Matching a nanobody to the charged surface of a DUF1330 protein

A protein surface that mixes charged, hydroxyl-bearing and aromatic side chains poses an awkward chemical problem, since a binder must cover the nonpolar parts while compensating each polar group for the water it loses. The site studied here, on a DUF1330 domain-containing protein from Acinetobacter, was of this kind: a helical face bearing lysine, arginine, aspartate, glutamine and threonines, beside aromatic residues on a strand and loop. All structures and all gains or losses in binding described here came from computation, not experiment.

Target sequence: MSAYIILIRKELKNKDEMKTYTTLARQASQGFNAEPIVFYGQSIALENIESDGVAIIKFSSMQEAQDWYRSDAYQQAKKHRDLAGEYIVILTEGLS

Starting nanobody (VHH): EVQLVESGGGLVQAGGSLRLSCAASGFTSTPEYMDWYRQAPGKQRVVVASIASHGTTAYSNSVKGRFTISRDNAKNTVYLQMNSLKPEDTAVYYCAAANGDRYFIEDALYWGQGTQVTVSS

This is the structural model for those sequences.
Amino acid sequence: MSAYIILIRKELKNKDEMKTYTTLARQASQGFNAEPIVFYGQSIALENIESDGVAIIKFSSMQEAQDWYRSDAYQQAKKHRDLAGEYIVILTEGLS
Amino acid sequence: EVQLVESGGGLVQAGGSLRLSCAASGFTSTPEYMDWYRQAPGKQRVVVASIASHGTTAYSNSVKGRFTISRDNAKNTVYLQMNSLKPEDTAVYYCAAANGDRYFIEDALYWGQGTQVTVSS
Repeated sequence: MSAYIILIRKELKNKDEMKTYTTLARQASQGFNAEPIVFYGQSIALENIESDGVAIIKFSSMQEAQDWYRSDAYQQAKKHRDLAGEYIVILTEGLS
Repeated sequence: EVQLVESGGGLVQAGGSLRLSCAASGFTSTPEYMDWYRQAPGKQRVVVASIASHGTTAYSNSVKGRFTISRDNAKNTVYLQMNSLKPEDTAVYYCAAANGDRYFIEDALYWGQGTQVTVSS
């Protein structure tokens, strides 16, 4: 079953920290079957949320997504994401 | 029109060094991200080094400690210093550039034509 990490950025606070996160996260995804299928394109908050962007990353399984999220490389990158902005992050199983 | 032109490839013996250059033109501002990829025969193209416009670098585990990426923002040029070269470093090396929301979309990157690096044993 495929799995999806959904990142809703509520507010971008620091562009330089975002660049650092993006650079490190790119390398942290090597070796994982991480496929960005939505990446901060035009988005519209239709109900009950404020957001300036959405990313969705497809993984081959819930386990692979958890291994990626818990990896040392991703957790180092995430320290910069925490400084770069406020996020809601959900991991969910897909239909297939 | 955006163009990326790699240079500096060639044949080198194991243990040797090469320096690759990639000159970017046609951008209205400095690209936020510049990468070096490589593609070995029969394999997928993979990123080996990345640099952001503010100076942050990242490396694949296979090249960390041996390769150094740098950039000259005034010239819109990115460099890859490759030291302690091994036969497994043999590949076509590609320069790529993008701004933020396009960086993770490989088809949306600007690509160079590639430069061959061959490391003999």

Residues were numbered sequentially along each chain, not by an antibody scheme. Each design was made from, and compared with, the parent sequence, meaning the best design up to that point.

The first design carried Ala58→Tyr in CDR2, and its predicted affinity fell sharply. The alanine had rested against Thr23 and Gln27 of the target helix. The mutant could not be placed reliably, which suggested too little room there for an aromatic ring.

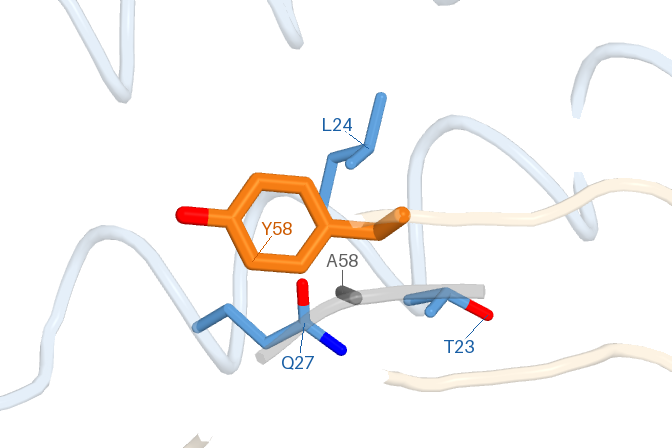
Ala58→Tyr is shown with the old side chain in gray, the new one in orange and target Thr23, Leu24 and Gln27 in blue. Each close-up shows one of several predicted models, with close polar atoms joined by dashes; the text follows the consensus of the predictions, so the two can differ.

Tyr33→Leu/Phe104→Val was expected to be a far weaker binder. Tyr33 in CDR1 had covered target Lys19 and Thr22, and Phe104 in CDR3 had lain against target Thr22, Arg26 and Phe39. No convincing complex formed, perhaps because the smaller side chains left this surface uncovered.

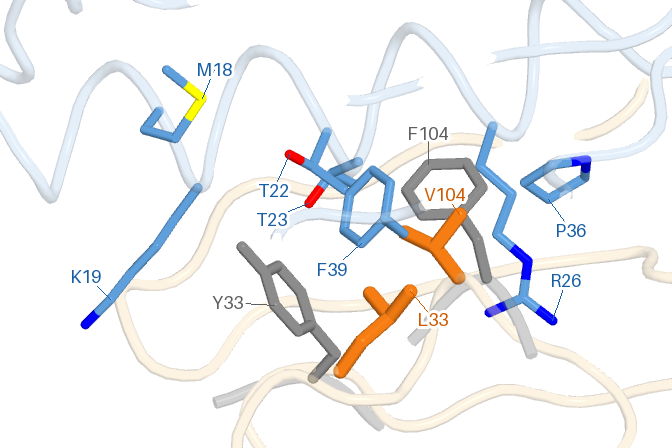
Tyr33→Leu/Phe104→Val is shown near target Lys19, Thr22, Arg26 and Phe39.

With Tyr33→Asp/Ser53→Phe, predicted affinity dropped steeply. The pair removed both the ring lying over target Lys19 and Thr22 and the CDR2 hydroxyl that hydrogen-bonded to that lysine. The binding mode became uncertain, and the effects of the two mutations could not be separated.

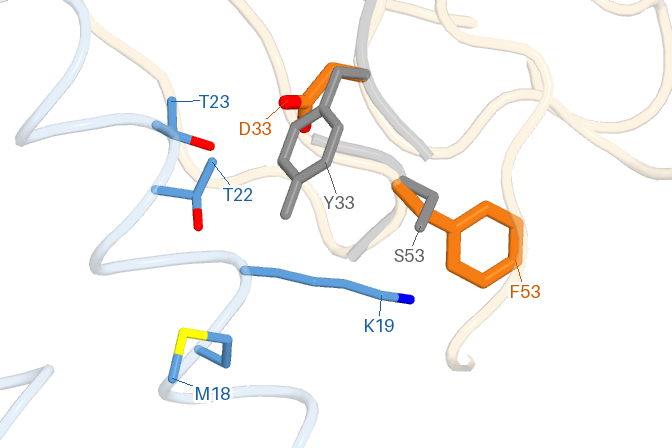
Ty33→Asp/Ser53→Phe is overlaid on the parent pose beside target Met18, Lys19, Thr22 and Thr23.

Ser53→Asp/Asp101→Glu raised predicted affinity and became the parent sequence. At position 53, the hydrogen bond to target Lys19 became a salt bridge. In CDR3, Asp101 had only grazed target Phe39 and Tyr40, whereas Glu101 lay against Tyr40 and formed a salt bridge with Arg9 on a target strand. Binder Ile105 also met target Phe39. Pairing carboxylates with basic residues probably helped, although neither mutation was tested alone.

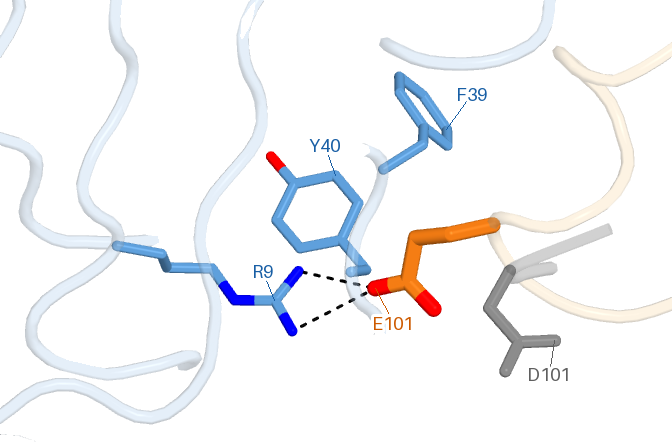
Asp101→Glu is shown with target Arg9, Phe39 and Tyr40.

Tyr103→Asn in CDR3 left predicted affinity about level and was not retained. The ring's packing against target Thr22 and Arg26 disappeared, but the backbone hydrogen bond to Arg26 survived. Binder Phe104 lost target Ala25, while new contacts from binder Ser50 to target Gln27 and from binder Ile105 to target Pro36 may have compensated.

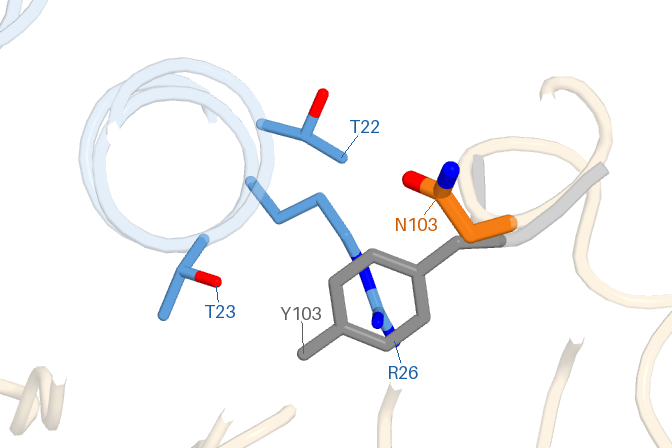
Tyr103→Asn is shown with target Thr22, Thr23 and Arg26.

The design Glu32→Asp/Glu101→Asp was expected to bind about as well as the parent sequence, which stayed in place. Residue 32 in CDR1 kept its salt bridge to target Lys19, and residue 101 still engaged target Arg9 and Tyr40. Charge therefore seemed to matter more than length at these positions.

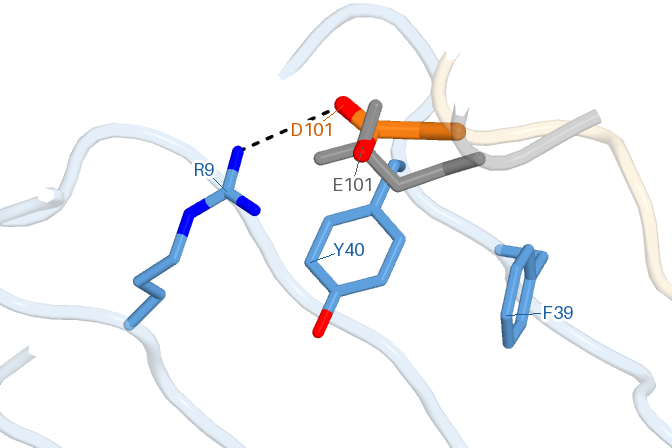
Glu101→Asp is shown with target Arg9, Phe39 and Tyr40.

Ile105→Leu in CDR3 made no clear difference to predicted affinity. Leucine kept the contact with target Phe39 and also reached Pro36, so this nonpolar patch appeared to accept either isomer. Isoleucine was kept.

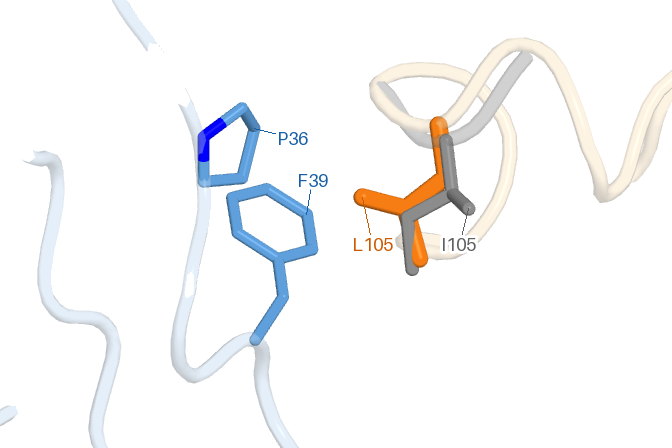
Ile105→Leu is shown beside target Pro36 and Phe39.

For Tyr59→Met/Ile105→Leu, predicted affinity was again essentially unchanged, and neither mutation was adopted. Leucine made the same contacts as before, while residue 59 in CDR2 only brushed target Gln27, whether as tyrosine or methionine.

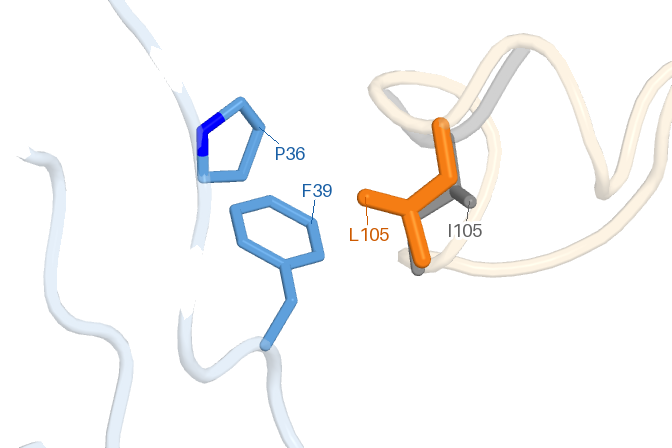
The Ile105→Leu mutation of this pair is shown with target Pro36 and Phe39.

Ala58→Lys/Tyr103→Glu caused a large fall in predicted affinity. No dependable complex emerged. Lysine put a long, charged chain where a methyl group had fitted against target Thr23, Leu24 and Gln27, and glutamate replaced the ring on target Thr22 and Arg26. Since position 103 had tolerated asparagine and position 58 had rejected tyrosine, crowding at 58 was the likelier cause.

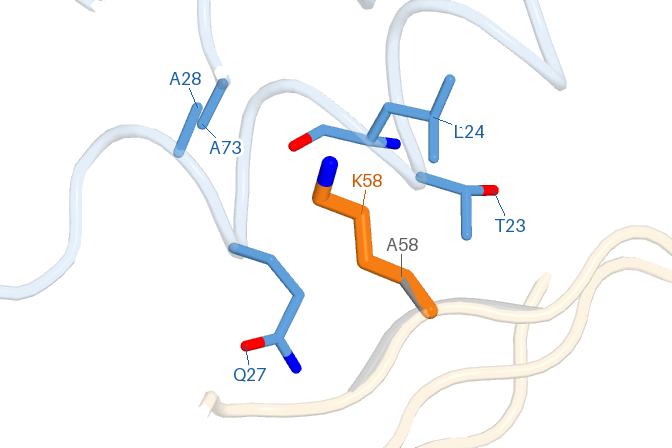
Ala58→Lys is overlaid on the parent pose near target Thr23, Leu24 and Gln27.

His54→Glu in CDR2 was expected to give a weaker binder. Glutamate preserved the contact with target Lys19 and the hydrogen bond to Thr20, but lost the histidine's packing against target Asp16 and its hydrogen bond to that residue's backbone. A carboxylate normally cannot donate such a bond, and Asp16 may also have repelled it.

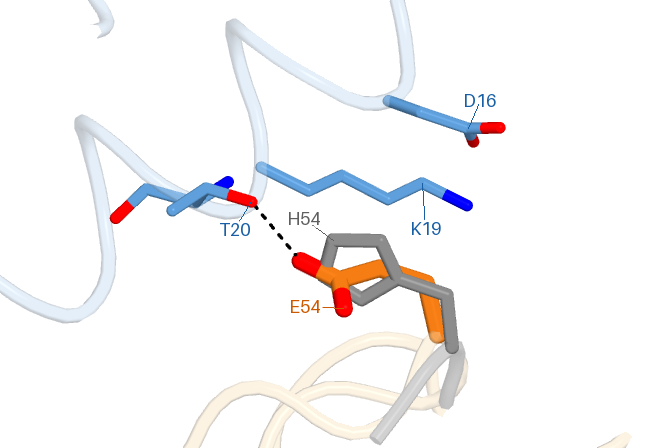
His54→Glu is shown with target Asp16, Lys19 and Thr20.

After Glu101→Trp, predicted affinity fell. The indole settled against target Phe39 and Tyr40, but the salt bridge to target Arg9 was gone and binder Ile105 no longer met Phe39. Aromatic packing apparently did not repay these losses.

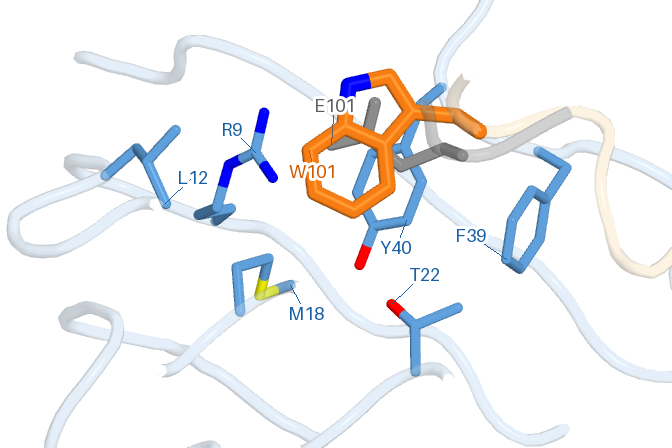
Glu101→Trp is shown among target Arg9, Met18, Phe39 and Tyr40.

Tyr33→Leu/Phe104→Ile lowered predicted affinity. Leu33 gave up the packing on target Lys19 and Thr22 and scarcely reached Thr23 and Arg26. Ile104 touched target Pro36 and Phe39 but left the helix residues Thr22, Ala25 and Arg26, and binder Glu32 lost its salt bridge to target Lys19. New hydrogen bonds elsewhere seemed insufficient to offset the poorer coverage of the helix.

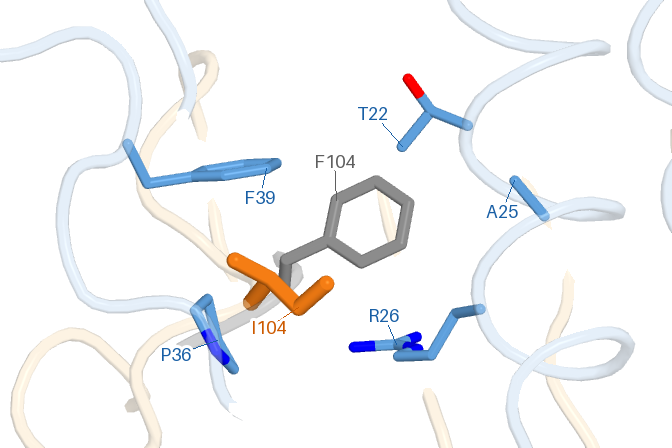
Phe104→Ile is shown with target Thr22, Ala25, Arg26, Pro36 and Phe39.

Phe104→Pro was expected to make a stronger binder and was carried forward. Proline kept contact with target Thr22 and Phe39, and the packing on Ala25 and Arg26 gave way to a backbone hydrogen bond to Arg26. Binder Arg102 now hydrogen-bonded to the backbone of target Phe39, and binder Ile105 reached target Pro36. Because proline restricts the backbone, it may have held CDR3 in a suitable shape, which valine and isoleucine would do less readily.

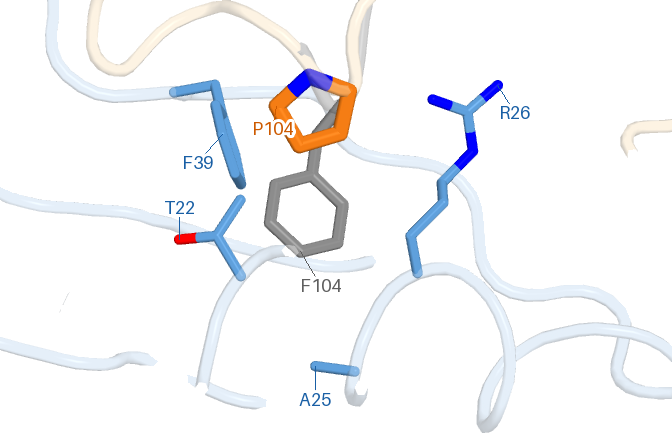
Phe104→Pro is shown with target Thr22, Ala25, Arg26 and Phe39.

With Asp35→Glu/Tyr59→Asn, predicted affinity declined. Residue 35 in CDR1 kept its salt bridge to target Arg26, and Asn59 gained a backbone hydrogen bond to target Gln27, but Val47 of the binder framework lost contact with Arg26. The longer acid may have disturbed the arginine's fit, although the contacts gave no firm explanation.

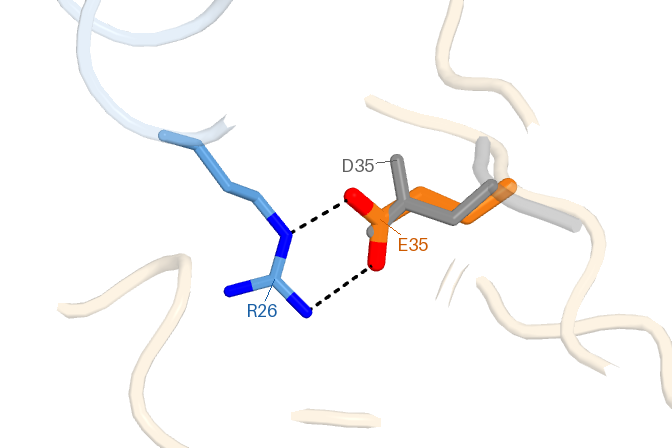
Asp35→Glu is shown beside target Arg26.

Tyr59→Leu/Glu101→Tyr was expected to be a much weaker binder. Residue 59 remained at the fringe of the interface, while Tyr101 still lay against target Tyr40 but could not form the salt bridge to Arg9. As with tryptophan, loss of the charge was the probable cause, though a contribution from leucine could not be excluded.

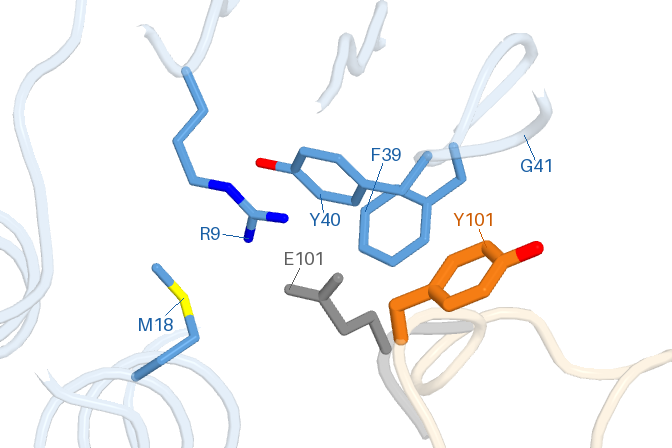
Glu101→Tyr is shown near target Arg9, Phe39 and Tyr40.

With His54→Asn/Thr57→Ala in CDR2, predicted affinity rose, and both mutations entered the parent sequence. Asn54 kept the hydrogen bonds to target Thr20 and the Asp16 backbone and added one to the Asp16 side chain, although it no longer touched Lys19. Residue 57 hardly met target Thr23 and Leu24 before or after. The neutral amide, both donor and acceptor, was thus the more plausible source of the gain, but it was not tested alone.

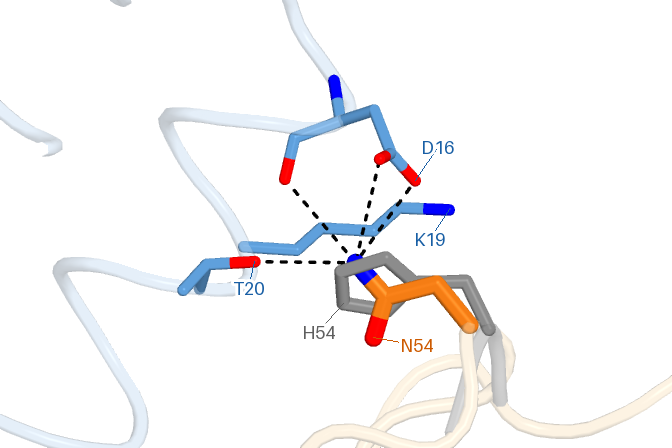
His54→Asn is shown with target Asp16, Lys19 and Thr20.

Tyr33→Asp/Asn54→Leu greatly reduced predicted affinity. It removed the ring covering target Lys19 and Thr22 together with the amide bonded to target Asp16 and Thr20. Either loss could have been responsible, and there was no trustworthy structure to distinguish them.

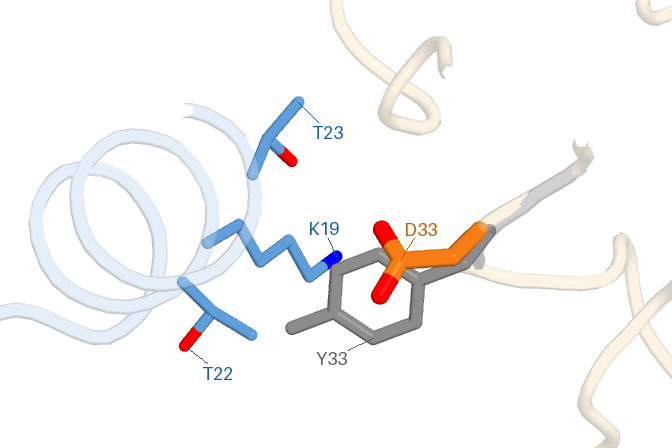
Tyr33→Asp is overlaid on the parent pose beside target Lys19, Thr22 and Thr23.

For Asp53→Ala/Glu101→Asp, predicted affinity fell steeply. The nanobody's position was left unresolved, but alanine could not have kept the salt bridge to target Lys19. Since aspartate at 101 had still paired with target Arg9 in an earlier background, position 53 was the stronger suspect.

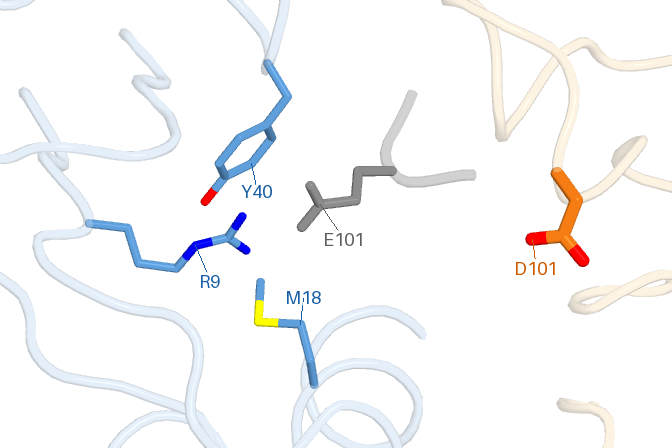
Glu101→Asp is overlaid on the parent pose near target Arg9, Met18 and Tyr40.

Asp35→Glu/Tyr103→Trp was expected to bind more weakly and was set aside. Glu35 maintained the salt bridge to target Arg26, while Trp103 lay against target Thr22 and Arg26 without the tyrosine's hydrogen bond to the arginine. That loss, the longer acid, or both may have mattered.

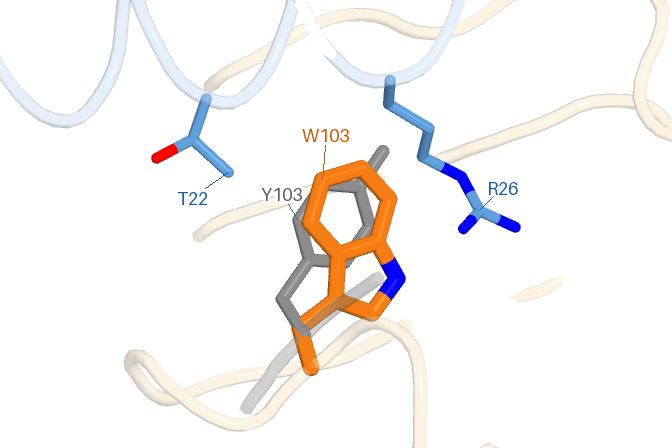
Tyr103→Trp is shown with target Thr22 and Arg26.

The best design overall carried Ser53→Asp/His54→Asn/Thr57→Ala/Asp101→Glu/Phe104→Pro. It was expected to be a far stronger binder than the starting nanobody, and its interface was modelled with confidence.

Final sequence: EVQLVESGGGLVQAGGSLRLSCAASGFTSTPEYMDWYRQAPGKQRVVVASIADNGTAAYSNSVKGRFTISRDNAKNTVYLQMNSLKPEDTAVYYCAAANGERYPIEDALYWGQGTQVTVSS

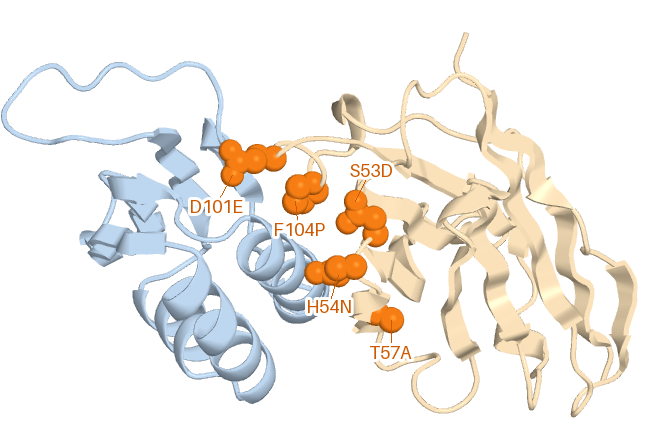
The final complex is shown with the target in pale blue, the binder in pale orange and the side chains that differ from the start as orange spheres.

Taken together, the predictions favored a binder that met the target's basic residues with acids: positions 32 and 53 for target Lys19, position 101 for target Arg9, and Asp35, supported by binder Tyr37, for target Arg26. Along the helix they favored a tyrosine at 33, a small side chain at 58 and a neutral hydrogen-bond donor at 54, facing target Asp16 and Thr20. In CDR3, proline was preferred at 104, and either isoleucine or leucine at 105 covered target Phe39. They disfavored an acid at 54 and an aromatic residue in place of the acid at 101, as well as bulk at 58. On the less direct evidence of paired mutations, they also argued against removing the ring at 33, lengthening the acid at 35, or placing nonpolar side chains at 53 and 54.